A lone phenylalanine sits among the charged and nonpolar side chains of a mostly helical site on the DH domain of RHO1 GDP-GTP exchange protein 2 from Saccharomyces cerevisiae. This domain is the target for a minibinder of 64 residues.

The target sequence is KRQEAIYEVYITEKNFVKSLEITRDTFMKTLAETNIISADIRKNFIKHVFAHINDIYSVNRRFLKALTDRQRSSPVVRGIGDIVLRFIPFFEPFVSYVASRPYAKYLIETQRSVNPYFARFDDDMMSSSLRHGIDSFLSQGVSRPGRYMLLVKEIMKSTDPEKDKSDYEDLSKAMDALRDFMKRIDQA

The starting binder is LEELIDIVRFLVNRYPSKGSSDVTKEALKKLKKAIKDDDDDDDDDDIEDILTEILIILFRHFYA

Co-folded model of the target and the binder:
Amino acid sequence: KRQEAIYEVYITEKNFVKSLEITRDTFMKTLAETNIISADIRKNFIKHVFAHINDIYSVNRRFLKALTDRQRSSPVVRGIGDIVLRFIPFFEPFVSYVASRPYAKYLIETQRSVNPYFARFDDDMMSSSLRHGIDSFLSQGVSRPGRYMLLVKEIMKSTDPEKDKSDYEDLSKAMDALRDFMKRIDQA
Amino acid sequence: LEELIDIVRFLVNRYPSKGSSDVTKEALKKLKKAIKDDDDDDDDDDIEDILTEILIILFRHFYA
Repeated sequence: KRQEAIYEVYITEKNFVKSLEITRDTFMKTLAETNIISADIRKNFIKHVFAHINDIYSVNRRFLKALTDRQRSSPVVRGIGDIVLRFIPFFEPFVSYVASRPYAKYLIETQRSVNPYFARFDDDMMSSSLRHGIDSFLSQGVSRPGRYMLLVKEIMKSTDPEKDKSDYEDLSKAMDALRDFMKRIDQA
Repeated sequence: LEELIDIVRFLVNRYPSKGSSDVTKEALKKLKKAIKDDDDDDDDDDIEDILTEILIILFRHFYA
């Protein structure tokens, strides 16, 4: 049960990093390198719609690597509280990202209403194996920080504070840091 | 990797006239070669860059 909760952090982080890669490599790069968005507004659209994506990708790629290395170091993962606690200070770009989302959503909706090529591209991606358009992929970055709190809570439920004291202490500190982090996101 | 291949398949099925073009045929040939090389490959980052470039060529073609 504890091992399943620890593995859940790893596997959902892997999926989140993959979604960030799709956002960068399929959506952002495509719009930058095609004429789907007219040239005179293209750079501004990309800058604001994809604001901070590279920053959160960078930190989450490093977080995933740390989780992956721990997963590979032994057949049974003793704990990940040290990793979680170490990375929370680096999650600060999520604050700016969440703050940027209302304007990004406005730009997406406006462009969909006036540009049938963009609307068709976005609809086609929703209908493809991706199953998501641009706004849906970007929304995953809004929800991820809150999910970290739920994941840490589940691990702590299965952690004996005496047998795994070091990990329990680190997870407790991580939860406190995540609460402070979420407060900053909410004020944005 | 698999998502990119599935997107290509989706586009070809959705837009058959552009799917039969010389641009699309050349892109699919490059895609097939890149996939074949990946089975023996050591560096997934290189293959994803190649596939991404192929996908951009196709997006440019299909949404021109």

All structures and binding effects described here are model predictions, so experiments might show something different. Each step makes substitutions in the best design so far, beginning with the starting binder, which has no reliable placement on the target.

What happens when the binder takes I7->K in helix 1 and R60->L in helix 3? Neither old residue has a definite partner yet. The predicted effect is negative, and both substitutions are dropped. The variant cannot be placed reliably either, so contacts offer no explanation.

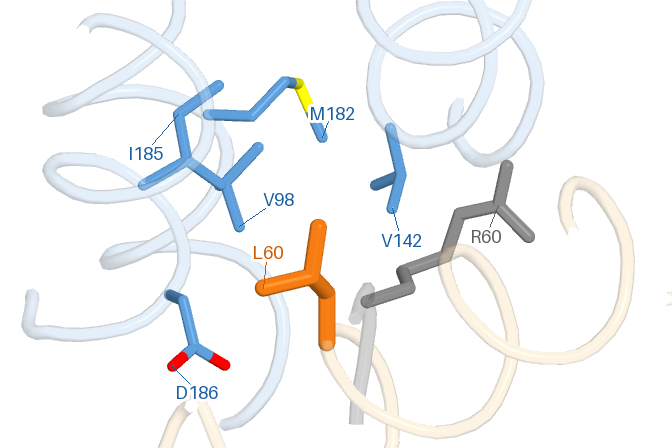
R60->L is shown near target V98, M182 and I185, with the old binder laid onto the new pose, the old side chain gray, the new one orange and target residues blue. The close-ups each come from a single predicted structure, whose polar contacts are dashed; some don't hold up in repeat predictions, and the text doesn't count them.

How does the binder fare with D6->S in helix 1 and Y15->N in the following loop? Again there are no dependable contacts to start from. The pair scores below the starting design and is set aside. Small polar groups replace a charge and a ring, but the pose remains too uncertain to say why this hurts.

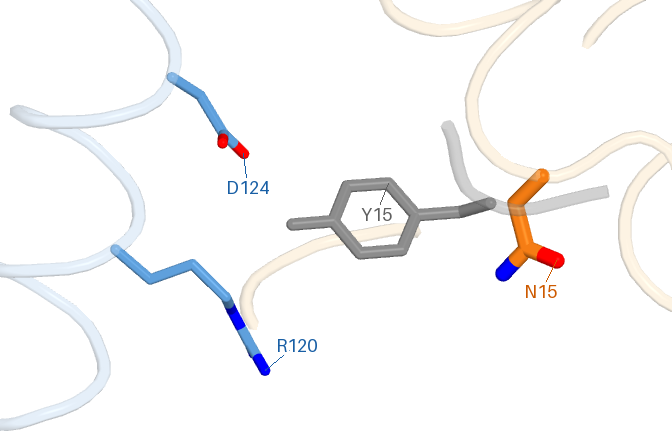
Y15->N is shown beside target R120 and D124.

What about E3->L and R14->K in helix 1, together with I56->L and F59->Y in helix 3? Their partners are likewise unknown. This variant comes out behind in the prediction, so the starting design stays. It has no settled pose, and no single substitution can be blamed.

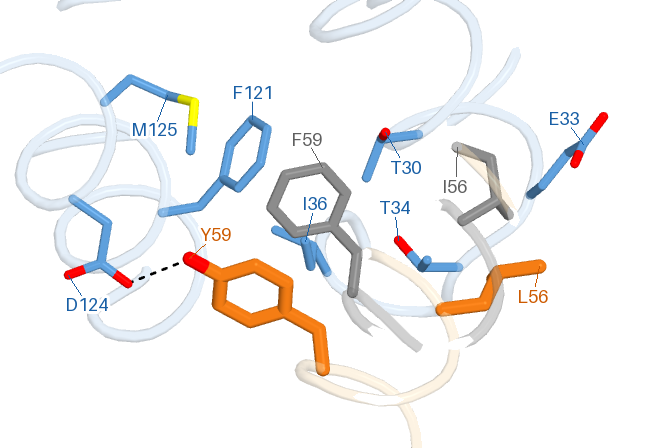
F59->Y and I56->L are shown with target T30, E33, T34, F121 and M125.

What follows from V12->I in helix 1 and T52->I in helix 3, two more positions without assigned contacts? Predicted affinity increases, and this becomes the best design so far. The binder now has a defined pose, with I52 resting against target D25 and I12 making no lasting target contact. The extra nonpolar surface may improve packing at the interface or within the binder, though the two substitutions cannot be separated.

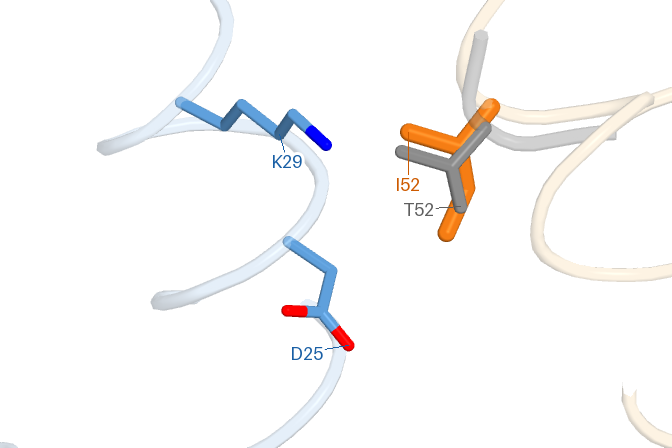
T52->I is shown next to target D25 and K29.

What does I7->V do, given that the binder's isoleucine lies against L130 in a target loop? The variant scores below the best design so far, and I7 stays. The pose becomes uncertain again. Valine is one carbon smaller, which may leave too little nonpolar contact in this version of the binder.

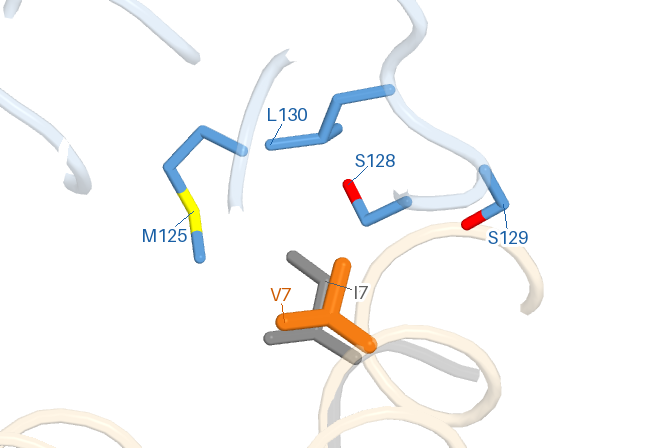
I7->V is shown among target M125, S128, S129 and L130.

How does the charge reversal E48->R in helix 3 play out? The glutamate has no regular partner on the target. Predicted affinity is essentially unchanged, and the substitution is not kept. The arginine only grazes target E21 and D25, so although the charges are complementary, the contact seems too light to matter.

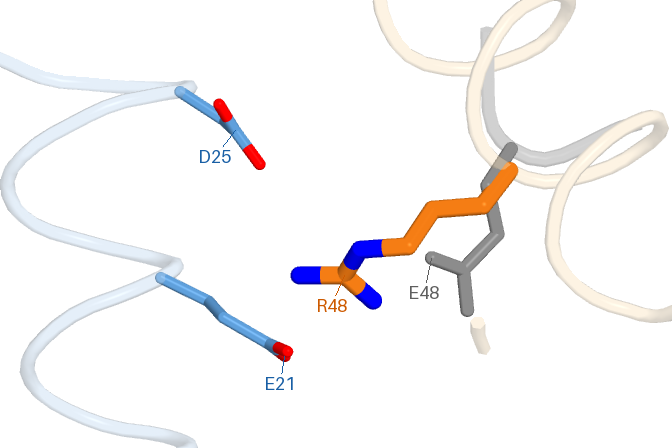
E48->R is shown with target E21 and D25.

What comes of combining Y15->H with F59->L? Binder Y15 lies against target R120 and D124 and hydrogen bonds to both, while binder F59 meets target T30, F121 and M125. The predicted effect is strongly negative, and neither is carried forward. No reliable pose remains. Histidine may be too short to reproduce the tyrosine's hydrogen bonds, but the leucine could also contribute.

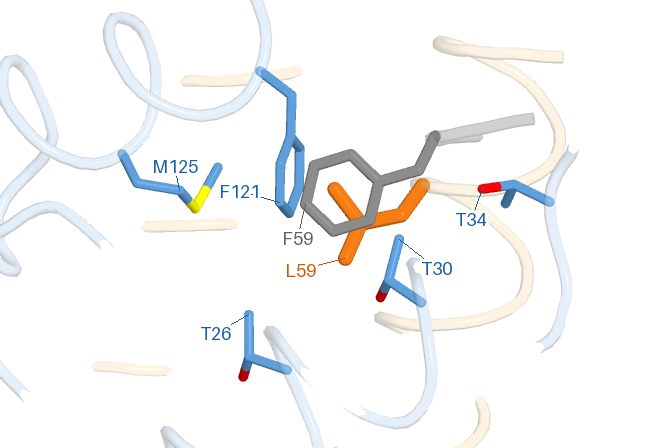
F59->L is shown with target T26, T30, T34, F121 and M125.

What if E48->R is joined by D49->E next door, and by L1->P and A64->Q at the binder's ends? Of the old residues, only A64 holds a target contact, a backbone hydrogen bond to Y117. The combination comes out ahead in the prediction, and all four are kept. R48 now rests on target E21 and forms salt bridges with E21 and D25. Q64 brushes target Y117, while P1 and E49 have no steady partners. Better charge pairing is a plausible reason, but since E48->R alone was neutral, the accompanying substitutions appear to matter.

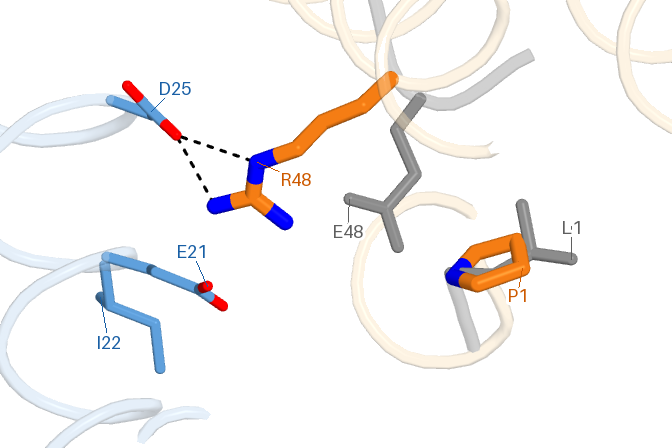
E48->R and L1->P are shown with target E21, I22 and D25.

Where do F10->K and R60->N lead? F10, in binder helix 1, covers target D124, S127 and S128, and binder R60 hydrogen bonds to the backbone of target E33. Predicted affinity decreases sharply, so both original residues remain. The variant loses its defined placement. Lysine lacks the ring's broad face and asparagine lacks arginine's reach, and either loss could be responsible.

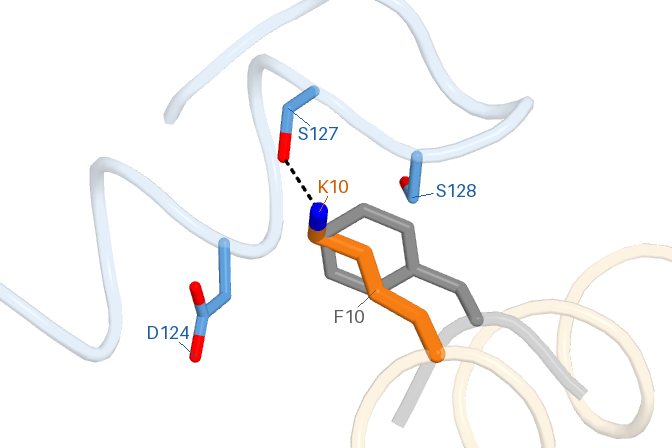
F10->K is shown beside target D124, S127 and S128.

What is the effect of I7->T, Y15->F, L55->D and I56->V together? Binder I7 touches target L130, and Y15 hydrogen bonds to target R120 and D124. On binder helix 3, L55 skims target T26 and I56 sits against target K29 and T30. The set scores far below the best design so far and is discarded. Its pose is unreliable. Phenylalanine lacks the hydroxyl for hydrogen bonding, while the other substitutions shrink nonpolar side chains or make them polar, so several losses probably add up.

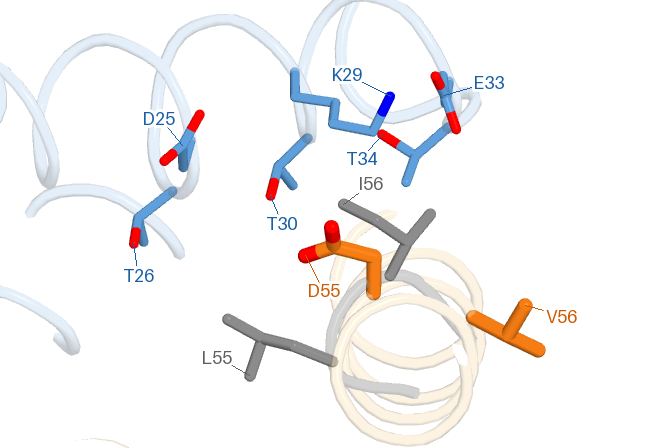
I56->V and L55->D are shown near target T26, K29 and T30, with the variant laid onto the earlier design's pose.

How does the binder respond to D6->P, I7->K, R14->N and R60->G? In that order, the old residues graze target S129, lean on target L130, form a salt bridge with target D124 and hydrogen bond to the backbone of target E33. The variant comes out far behind in the prediction and is dropped. It cannot be placed with confidence. Besides removing those side chains, the step puts proline and glycine into helices, which may destabilize the binder's fold.

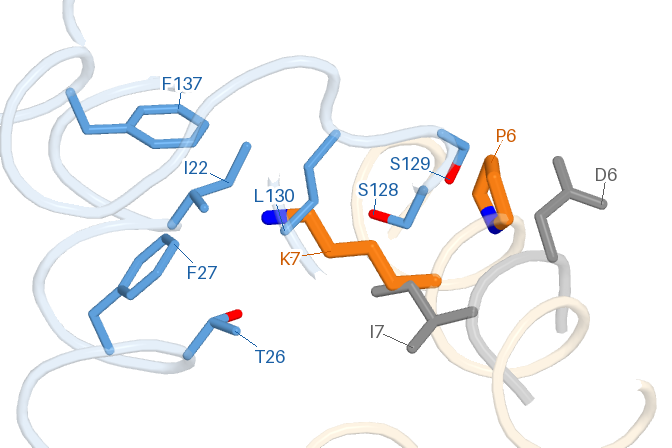
I7->K and D6->P are shown near target I22, T26, S129 and L130, with the variant laid onto the earlier design's pose.

What does E3->D change, when the binder's glutamate forms a salt bridge with target K18? The predicted effect is positive, and D3 is carried forward. The shorter side chain keeps its negative charge but makes only glancing contact with target K18, I22 and S129. These contacts do not explain the gain, although they suggest that the salt bridge is dispensable.

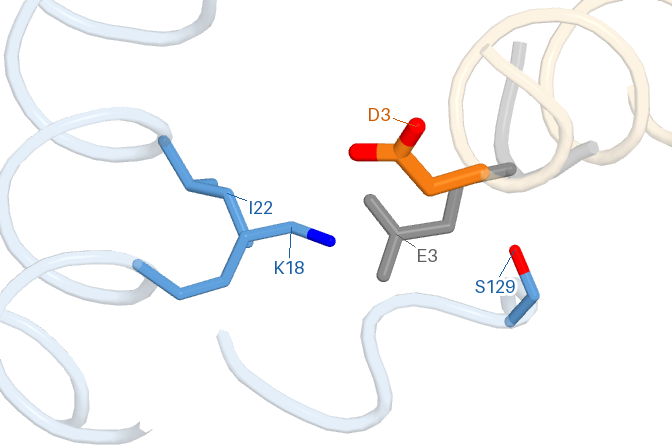
E3->D is shown with target K18, I22 and S129.

What happens with I56->N and Y63->V? Binder I56 rests on target K29 and T30. Y63, in the binder's terminal loop, fits against target I36, R120, F121 and D124 and hydrogen bonds to D124. There is a large decrease in predicted affinity, and the pair is rejected. The pose is no longer dependable. Valine supplies neither the ring nor the hydroxyl, and asparagine makes a nonpolar position polar, so both may weaken the interface.

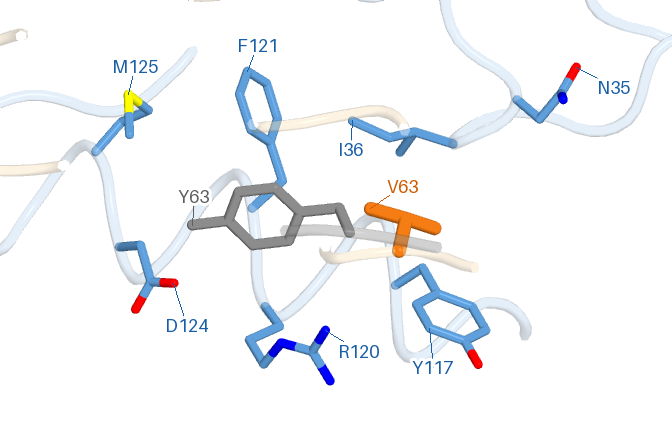
Y63->V is shown near target I36, R120, F121 and D124, with the variant laid onto the earlier design's pose.

How does F59->A fare by itself? At this point the binder's ring contacts target T26, T30, F121 and M125. The alanine variant scores above the best design so far and replaces it. A59 only brushes target T30, T34 and I36, but contacts shift elsewhere. Binder I7 gains packing with target T26 and M125, binder L55 settles onto T26, and binder I56 leaves target T30. Removing the bulky ring may let the helices seat more favorably. This also suggests that the earlier loss with Y15->H and F59->L was not simply due to losing the ring at 59.

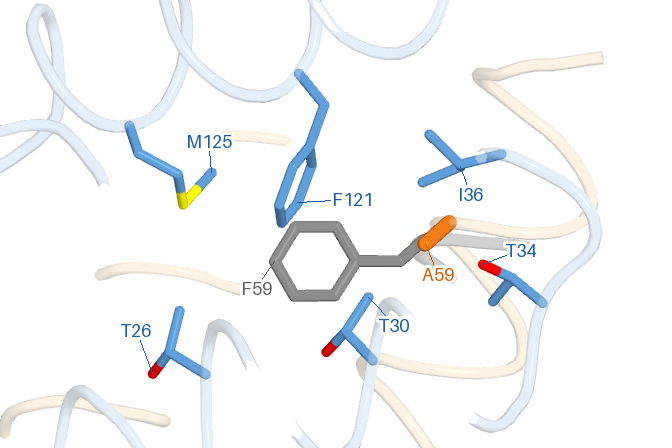
F59->A is shown among target T26, T30, T34, I36, F121 and M125.

What is the result of R14->W, where the binder's arginine makes a salt bridge with target D124? The predicted effect is large and negative, so R14 stays. The variant has no trustworthy pose. Tryptophan is bulky and uncharged, and this single substitution suggests that the position needs a flexible, positive side chain opposite the aspartate, or cannot accommodate so large a ring.

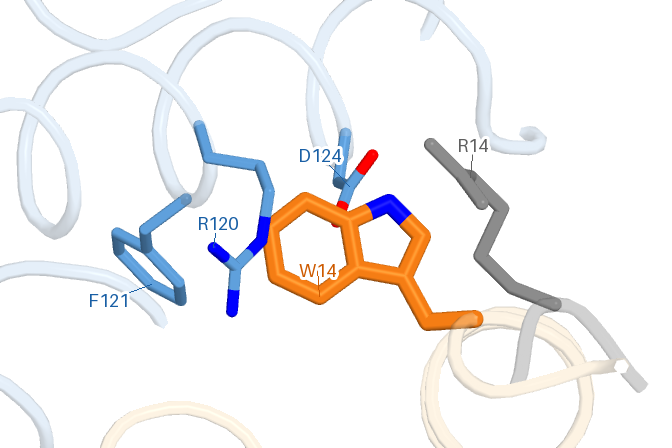
R14->W is shown near target R120, F121 and D124, with the variant laid onto the earlier design's pose.

What about A59->T, given the alanine's light contact with target T30, T34 and I36? The two designs come out about level in the prediction, and A59 is retained. Threonine fits against target T34, I36 and F121, and binder L55 and I56 both gain contact with target T30. There appears to be room for a small branched residue, but added contacts need not raise predicted affinity.

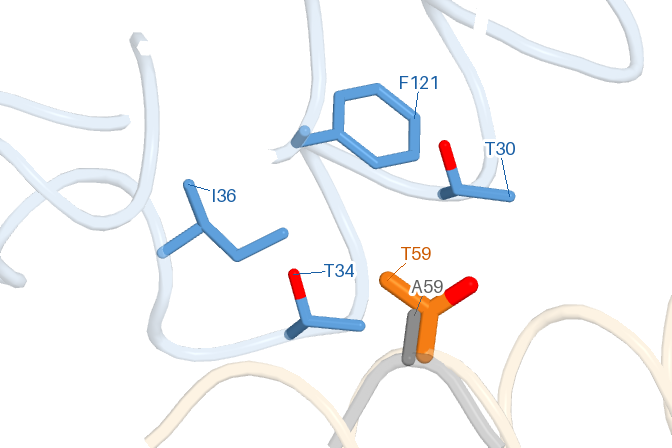
A59->T is shown with target T30, T34, I36 and F121.

What does I7->V do when paired with L28->K in helix 2? Binder I7 now lies against target T26, M125 and L130, while L28 has no consistent target contact. Predicted affinity increases, and both are kept. V7 still meets target M125 and L130, and K28 makes no lasting contact. Binder L11 gains packing with target M125, and binder D3 shifts from target K18 to I22. Valine alone was unfavorable earlier, so either the intervening substitutions change what fits here, or K28 helps indirectly through the binder's fold.

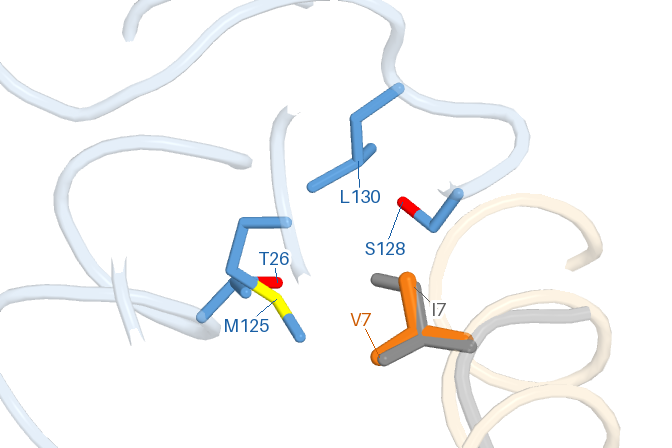
I7->V is shown with target T26, M125, S128 and L130.

This last variant is the best design overall, scoring far above the start with a confidently predicted interface. It carries L1->P, E3->D, I7->V, V12->I, L28->K, E48->R, D49->E, T52->I, F59->A and A64->Q.

Its sequence is PEDLIDVVRFLINRYPSKGSSDVTKEAKKKLKKAIKDDDDDDDDDDIREILIEILIILARHFYQ

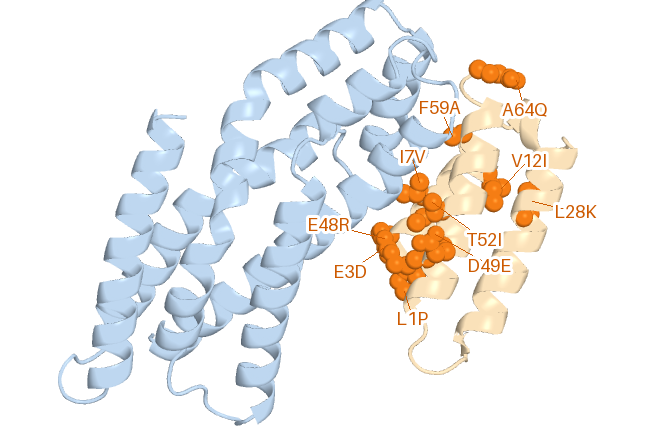
The whole final complex is shown with the target pale blue, the binder pale orange and the side chains that differ from the start as orange spheres.

Against this target, the predictions favor a binder that surrounds target D124 with an aromatic ring at position 10, an arginine at 14 and hydrogen-bonding tyrosines at 15 and 63. Both tyrosines also reach target R120, and Y63 lies against target I36 and F121. Of these four positions, only 14 is tested alone. Nearby, target M125 and L130 suit aliphatic side chains, supplied by binder positions 7 and 11, with the best size at 7 possibly depending on the rest of the design.

Along binder helix 3, the predictions favor nonpolar residues at 52, 55 and 56 against the target helix bearing D25, T26, K29 and E33, and a small residue such as alanine or threonine at 59. Long charged side chains flank this strip in the final model: binder R48 pairs with target D25 despite the like charge of target R24 nearby, binder E49 pairs with target K29, and binder R60 reaches the backbone of target E33.

The predictions disfavor a bulky ring at 14 or 59, along with combinations that replace the aromatic residues at 10, 15 or 63, put polar groups at 7, 55 or 56, shorten R60, or bring proline and glycine into the contacting helices.